# Editing an antibody Fv against acyl carrier protein

The target was acyl carrier protein from Eubacteriales.

Target sequence: MTIENIKKILADQLYIDINDISEDSDIIDDLGADSLDIAELIMSVEEEYGIIVTDERLMGIRTIGQLTDLLNETV

Starting Fv, with heavy (HC) and light (LC) chains each numbered sequentially: VH: EVQLQESGPSLVKPSQTLSLTCSVTGVRIGLLEQNWIRKFPGNKFEYMGYIDQGGDTNYNPSLKSRISFTRDTSKNQFYLKLNSVTTEDTATYYCAIGDLKIWGAGTTVTVSS VL: DVVMTQSPVSLPVSLGDQASISCRSSQSLVDSKGNNNLHWFLQKPGQSPKLLIYKRRPARSGVPDRFSGSGSGTDFTFKISRVEAEDLGVYFCFQSLHSPPTFGGGTKLEIK

Predicted structure:
């Protein structure tokens, strides 16, 4: 999984320009997502890559970089 | 579209255990906190507690000795058990997720002999 | 528990009026990041509660802009700039900083 692929999913979901997203963007505070948006992002990633994310560290994820790192450890 | 639906008995006798189910569609429950709230007659809400994403529970201290939450992620359901009910537990019970942005329709439970 | 005190208990209005509802908490609702953890719900008859204001901001994009929340610390206000018939119901404030989270007693918005 790559940061660029995850950025594409998030940009489509939130209707924002992918070029306005950085790996350090706070998904909630900078990009305006709520907890439901984050849950939908995770489900979109799971569907695309055929995985199920069950790691408790999801509770602490705030940036795309953090999410990408967690997902790559899960594979 | 995310939807929640409570189910369970509408009438429970004093001293029995109240058991309720929240069925969730549109999102996996393990991605969000799963909450229970109740509303007593007279417009009084009580936050009962939650299950976090990792499955750990947090209960309102006023209920801690009588309440337990469980879930079944394979059925996408979460559950409330409230032991030793009295007429004071008569209320409408709601489940909610997404920082309380999505609520079920509520189920009214009467505790009466 | 943090006590949430709403006033008035009942607020009769005419359509098109401004409405203002007060909520006071027994403890500060400001967290370590400076956010006020005070929220507003509307419950219409026969419906479940609907979150309108989350941390003084509209909860979702579908919430009309005539609804607003303001205040800080222990003193908060919910306002409707022009009351419409669909706004009638009971409004509740809710704090989520201190365990257990607690609700106000409600303010019924009704037509004169």
């Amino acid at each position: 999984m790559t940061i660029e692929n995850i950025k594409k999913i998030l940009a489509d979901q939130l209707y924002i320009d992918i070029n306005d997203i950085s790996e350090d963007s706070d998904i909630i505070d900078d990009l305006g997502a709520d907890s439901l948006d984050i849950a939908e992002l995770i489900m979109s990633v799971e569907e695309e890559y055929g995985i199920i994310v069950t790691d408790e560290r999801l509770m602490g994820i705030r940036t795309i970089g953090q999410l990408t790192d967690l997902l790559n450890e899960t594979v | 579209e995310v939807q929640l639906q409570e189910s369970g008995p509408s009438l429970v006798k004093p001293s029995q255990t109240l058991s309720l189910t929240c069925s969730v569609t549109g999102v996996r429950i393990g991605l969000l906190e799963q909450n229970w709230i109740r509303k007593f007659p007279g417009n009084k809400f009580e936050y009962m507690g939650y299950i976090d994403q990792g499955g750990d529970t947090n209960y309102n201290p006023s209920l801690k000795s009588r309440i337990s939450f469980t879930r079944d992620t394979s059925k996408n359901q979460f559950y409330l058990k409230l032991n030793s009910v009295t007429t004071e537990d008569t209320a409408t019970y709601y489940c909610a997720i997404g920082d309380l942005k999505i609520w079920g329709a509520g189920t009214t439970v009467t505790v009466s002999s | 528990d943090v006590v949430m005190t709403q006033s008035p208990v009942s607020l009769p209005v005419s359509l098109g009026d401004q409405a203002s509802i007060s909520c006071r908490s027994s403890q500060s609702l400001v967290d370590s990041k400076g956010n006020n953890n005070l929220h507003w719900f509307l419950q219409k008859p026969g419906q479940s509660p609907k979150l309108l204001i989350y941390k003084r901001r509209p909860a979702r994009s579908g919430v009309p802009d005539r609804f607003s929340g303001s205040g800080s610390g222990t003193d908060f206000t919910f306002k409707i700039s022009r009351v419409e018939a669909e706004d009638l119901g009971v409004y509740f404030c809710f704090q989520s900083l201190h365990s257990p989270p607690t609700f106000g007693g409600g303010t019924k918005l009704e037509i004169k």

All structures and outcomes described here were computed from models of the binding interface, and none was measured.

## Step 1. HC G26E

After HC G26E, the modelled interface was plausibly as stable as before. The glycine in CDR-H1 had only grazed target M43, and glutamate did the same, its charge finding no partner. The starting design remained the baseline.

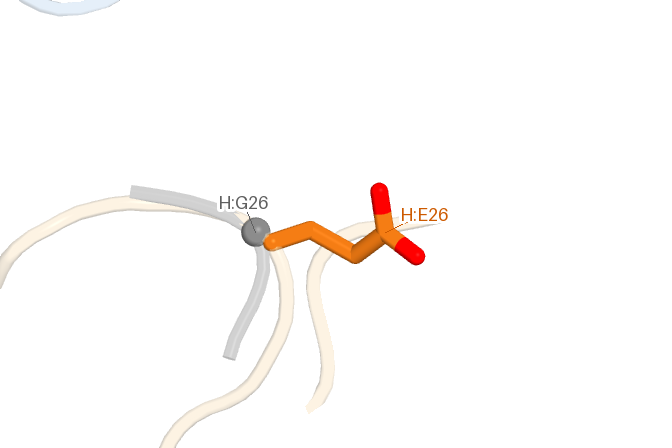
HC G26E, with no target residue near enough to draw; in the close-ups, old side chains are gray, new ones orange and target residues blue. Only one of the repeated predictions is pictured each time, with dashes for its possible hydrogen bonds; the discussion ignores those that don't recur across predictions.

## Step 2. HC D99S

Our calculations indicated that HC D99S disfavored complex formation. The CDR-H3 aspartate had hydrogen-bonded to target S35, whereas serine made only glancing contact. Serine can form hydrogen bonds too, but it probably lacked the reach or geometry to replace the carboxylate. The edit was discarded.

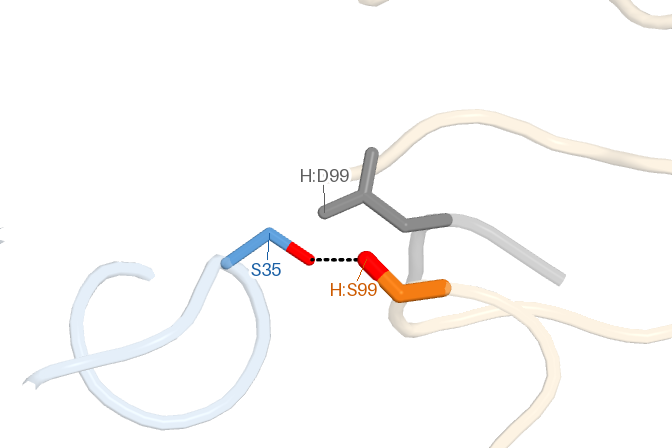
HC D99S beside target S35.

## Step 3. HC G54I

HC G54I improved predicted binding relative to the baseline. Glycine at this CDR-H2 position had hardly met target E56 and M59, while isoleucine rested against both. Elsewhere, LC K33 gained a salt bridge to target D26, and target D29 acquired a hydrogen bond from LC N35 and a salt bridge from LC K55. Adding a side chain may thus have both filled local space and helped seat the light chain. This variant became the baseline.

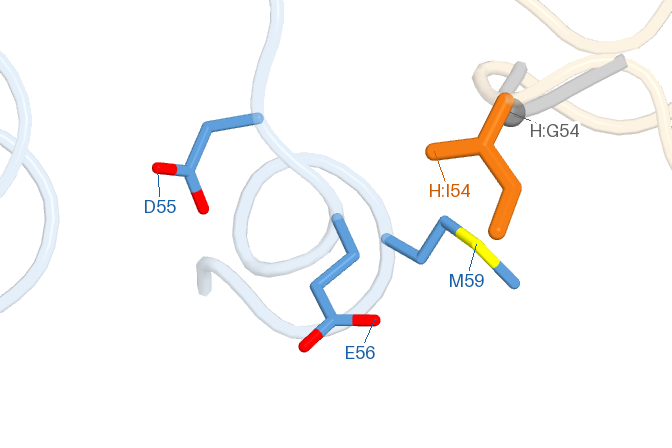
HC G54I with target D55, E56 and M59.

## Step 4. HC G26F + HC L32T

The computed consequence of HC G26F + HC L32T was roughly preserved binding. Phenylalanine, like glycine, merely brushed target M43. Also in CDR-H1, threonine traded the leucine's packing against target S35, L36 and A39 for a hydrogen bond to S35.

HC E33 gained a hydrogen bond to target S35 as well, and LC Y54 came to lie against target D34. However, LC K55 lost its salt bridge to target D29, and LC R57 its hydrogen bond to the target I28 backbone. Gains and losses may have cancelled, and neither edit was kept.

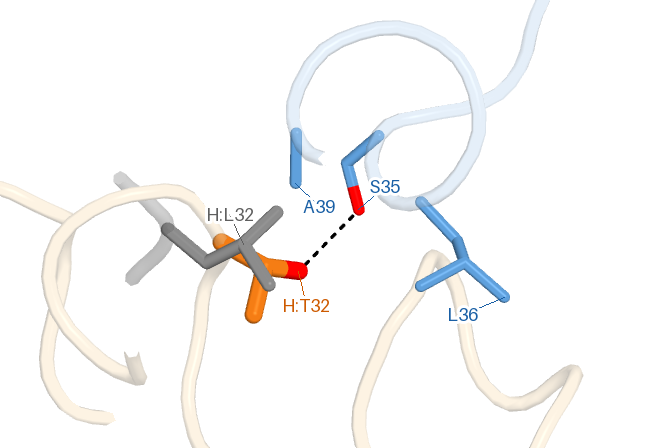
HC L32T with target S35, L36 and A39.

## Step 5. HC G26E + LC N35K

With HC G26E + LC N35K, predicted binding improved. The glutamate again only skimmed target M43. In CDR-L1, lysine kept the asparagine's packing against target D29 but gave up its hydrogen bond. In CDR-L2, LC R57 and LC R60 settled against target G32, and the arginine at LC 57 also bonded to the target A33 backbone.

A positive charge could suit this acidic region, although the lysine formed no salt bridge. HC G26E had been neutral on the starting design, but LC N35K was never tested alone, so the gain could be assigned only to the pair. Both edits entered the baseline.

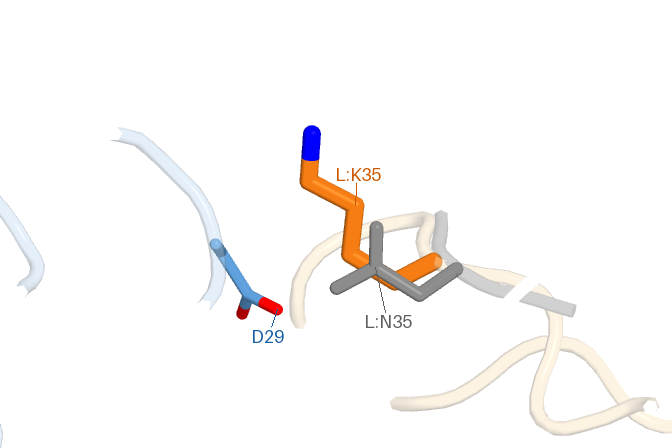
LC N35K next to target D29.

## Step 6. HC L32Q + LC R60D

Following HC L32Q + LC R60D, modelled binding was greatly reduced. Glutamine exchanged the leucine's nonpolar contacts with target L36 and A39 for packing and hydrogen bonds at target S35. LC R60 had lain against target L14, G32, A33 and D37, forming a salt bridge with D37, while its replacement made no persistent contact.

HC L31 also parted from target L58, LC K55 lost its bridge to target D29, and LC R57 its bond to the target I28 backbone. Reversing a charge beside an acidic surface was a plausible cause, but the glutamine's share could not be separated. The baseline was retained.

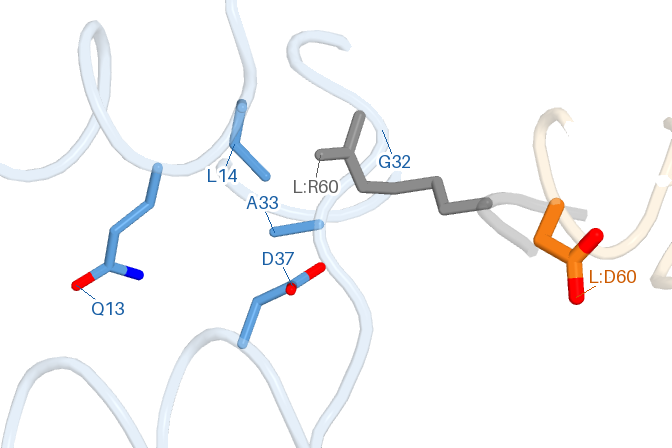
LC R60D with target Q13, L14, G32, A33 and D37.

## Step 7. HC G98M

After HC G98M, the predicted interface was plausibly far less stable. The CDR-H3 glycine had sat at the edge of contact with target D34, S35 and L36. The variant could not be placed reliably on the target, so its contacts were unknown. Methionine may have crowded this close approach or disturbed a loop shape that depended on glycine. It was rejected.

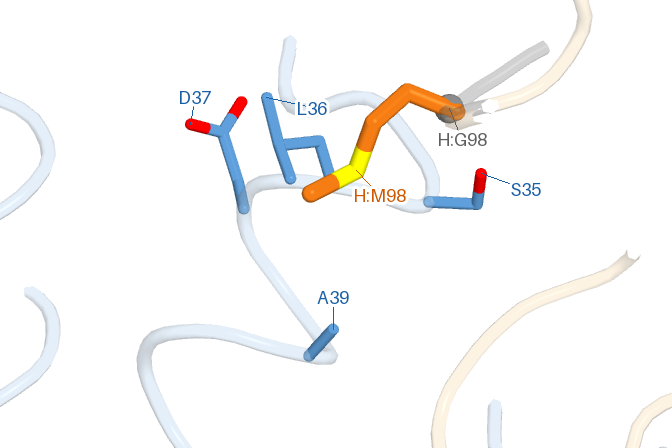
HC G98M laid onto the earlier design's pose, with target S35, L36, D37 and A39.

## Step 8. HC G30F + HC D99E

The calculations indicated that HC G30F + HC D99E strongly disfavored complex formation. HC G30, in CDR-H1, had lightly touched target L58, while HC D99 had hydrogen-bonded to both the side chain and backbone of target S35. No dependable binding arrangement emerged for the variant. The bulky ring might have distorted its loop, or the longer acid might have misaligned the bonds to S35. Neither edit was carried forward.

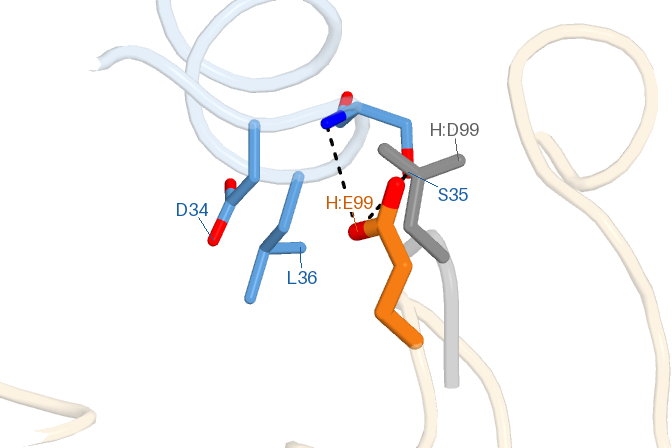
HC D99E with target D34, S35 and L36.

## Step 9. HC K101R

HC K101R greatly improved predicted binding over the baseline. The CDR-H3 lysine had formed a salt bridge with target D34. Arginine kept it, added a bridge to target D37 and leaned against target L36. HC D99 also gained contact with target D34, although HC L31 left target L58 and LC R60 left target G32.

Since the charge was unchanged, the benefit probably came from arginine's longer reach and broad guanidinium group, which could span both aspartates. The variant became the baseline.

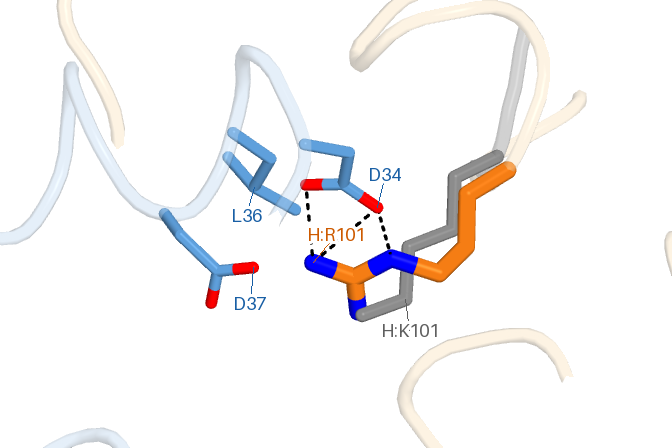
HC K101R with target D34, L36 and D37.

## Step 10. HC I54N + HC N58S

HC I54N + HC N58S left predicted binding approximately preserved. Asparagine at HC 54 stayed against target E56 but lost the isoleucine's contact with target M59. Neither residue at HC 58, also in CDR-H2, engaged the target consistently. LC R57 gained a hydrogen bond to the target G32 backbone, perhaps offsetting the lost packing. The baseline stood.

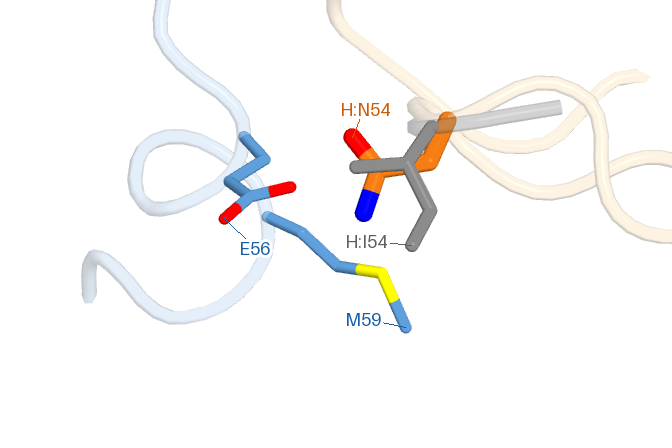
HC I54N, from the paired edit, with target E56 and M59.

## Step 11. HC I54N

For HC I54N alone, computed binding persisted essentially unchanged. Asparagine again lost target M59, but it lay against target E56 and hydrogen-bonded to its backbone. The bond from LC R57 to target G32 reappeared. This suggested that the advantage over glycine at HC 54 did not require a hydrophobic side chain. Isoleucine was retained.

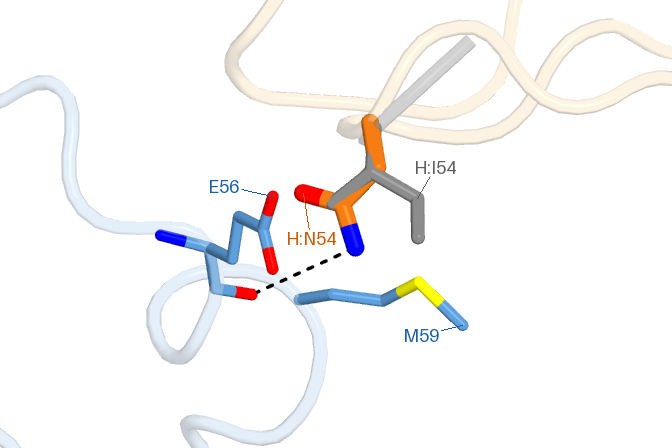
The single edit HC I54N with target E56 and M59.

## Step 12. LC L97V

Following LC L97V, predicted binding was practically unaltered. Neither leucine nor valine at this CDR-L3 position held a lasting contact with the target, which probably explained the tolerance. LC K55 gained contact with target I28 without evident benefit, and the edit was not adopted.

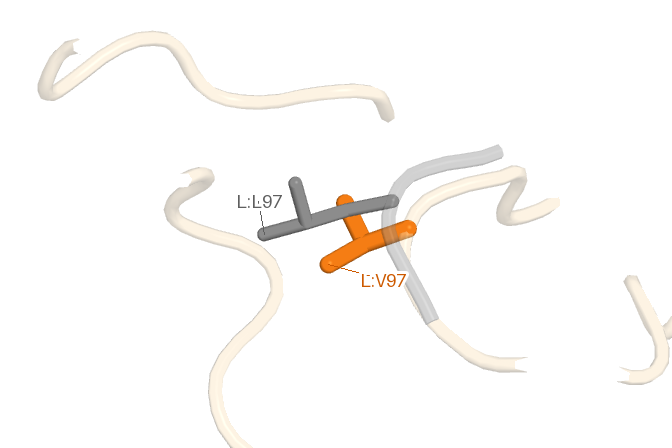
LC L97V, with no target residue close enough to show.

## Step 13. HC D52N

After HC D52N, the modelled interface was plausibly as stable as the baseline's. Aspartate and asparagine both rested against target M59, suggesting that this CDR-H2 contact depended more on their similar shape than on charge. The aspartate stayed.

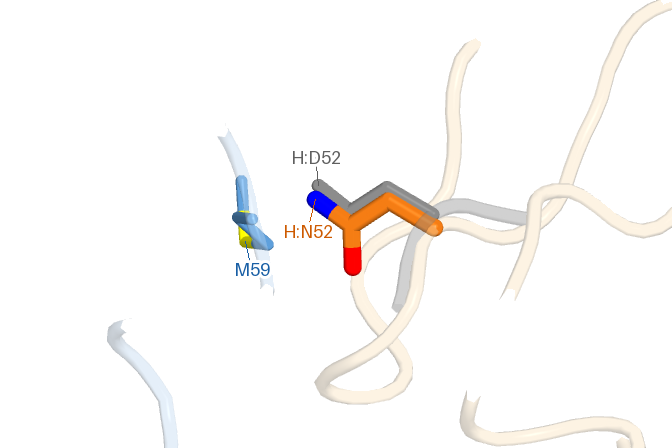
HC D52N beside target M59.

## Step 14. HC I54K + LC Y54L

Our calculations indicated that HC I54K + LC Y54L heavily disfavored complex formation. Lysine preserved the packing against target E56 and M59 but formed no salt bridge. The framework tyrosine LC Y54 had covered target I28 and D34, whereas leucine scarcely reached D34.

LC R57 and LC R60 both lost their contacts with target A33. A new bond from LC R60 to the target Q13 backbone, and the separation of LC K55 from the similarly charged target R62, evidently did not compensate. Losing the aromatic ring may have unsettled this patch, although neither edit was tested alone. Both were discarded.

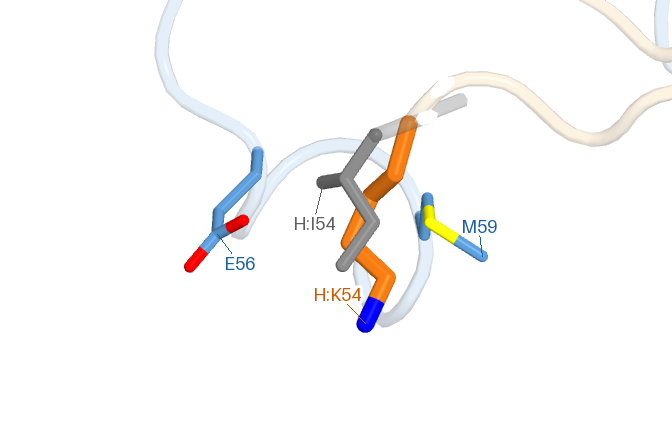
HC I54K with target E56 and M59.

## Step 15. HC N58S

HC N58S did essentially nothing to predicted binding. As in step 10, neither asparagine nor serine maintained contact with the target, so there was apparently little to gain or lose. The baseline was kept.

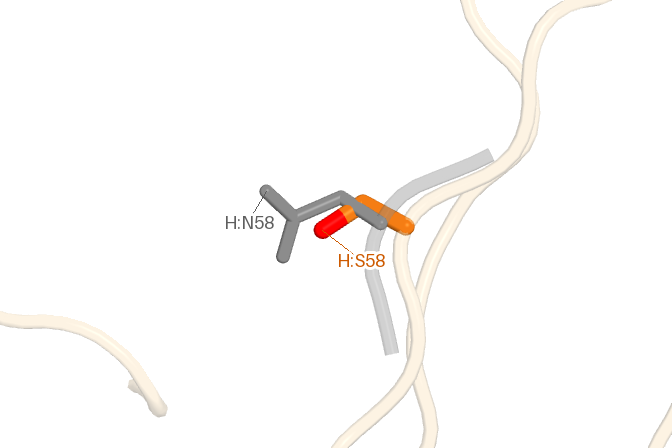
HC N58S, with no target residue within drawing range.

## Step 16. HC R101H

The predicted consequence of HC R101H was weakened binding. Histidine touched and hydrogen-bonded to target D34, but lost the arginine's salt bridges to target D34 and D37 and its contact with target L36. HC D99 lost packing against target D34 and S35, and LC R60 against target A33, while HC L31 and HC Q53 gained contact with target L58. Shorter and mostly uncharged at neutral pH, histidine was probably unable to engage both aspartates. Arginine was retained.

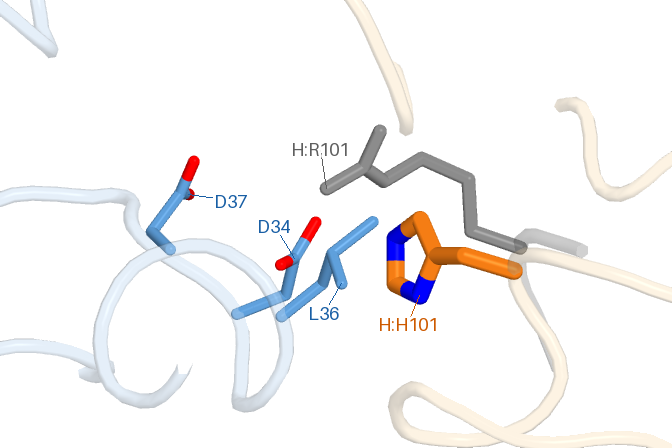
HC R101H with target D34, L36 and D37.

## The best design and the target's preferences

The best design was the baseline from step 9, carrying HC G26E + HC G54I + HC K101R + LC N35K. It was predicted to bind far better than the starting Fv, with a confidently modelled interface.

Final sequence: VH: EVQLQESGPSLVKPSQTLSLTCSVTEVRIGLLEQNWIRKFPGNKFEYMGYIDQIGDTNYNPSLKSRISFTRDTSKNQFYLKLNSVTTEDTATYYCAIGDLRIWGAGTTVTVSS VL: DVVMTQSPVSLPVSLGDQASISCRSSQSLVDSKGKNNLHWFLQKPGQSPKLLIYKRRPARSGVPDRFSGSGSGTDFTFKISRVEAEDLGVYFCFQSLHSPPTFGGGTKLEIK

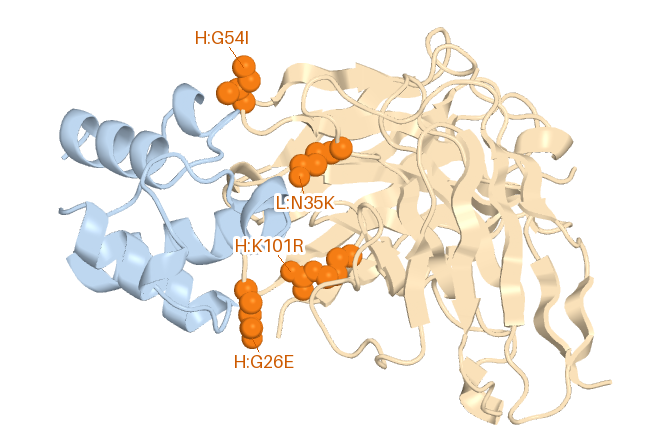
The whole final complex, with the target pale blue, the binder pale orange and side chains that differ from the start as orange spheres.

The predictions favored close complementarity to target D34 through D37: arginine at HC 101 to bridge the aspartates, aspartate at HC 99 to bond with S35, and glycine at HC 98. At HC 54, isoleucine or asparagine served to reach target E56.

Other contacts appeared in the final model but were not tested individually. HC V27, L31, L32 and I102 supplied nonpolar cover for target L36, A39, I42 and M43, and HC R28 paired with target E46. On the light chain, K33, K55 and R60 formed salt bridges among target D26, D29 and D37, supported by packing from LC K35 and Y54 and backbone hydrogen bonds from LC R57.

The substitutions tried at HC 26, HC 52, HC 58 and LC 97 appeared to matter little. The predictions argued against methionine at HC 98, serine at HC 99 and histidine at HC 101. With less certainty, because these edits came in pairs, they also argued against enlarging HC G30 or HC D99, putting glutamine at HC 32 or lysine at HC 54, removing the LC Y54 ring, or reversing the charge at LC 60.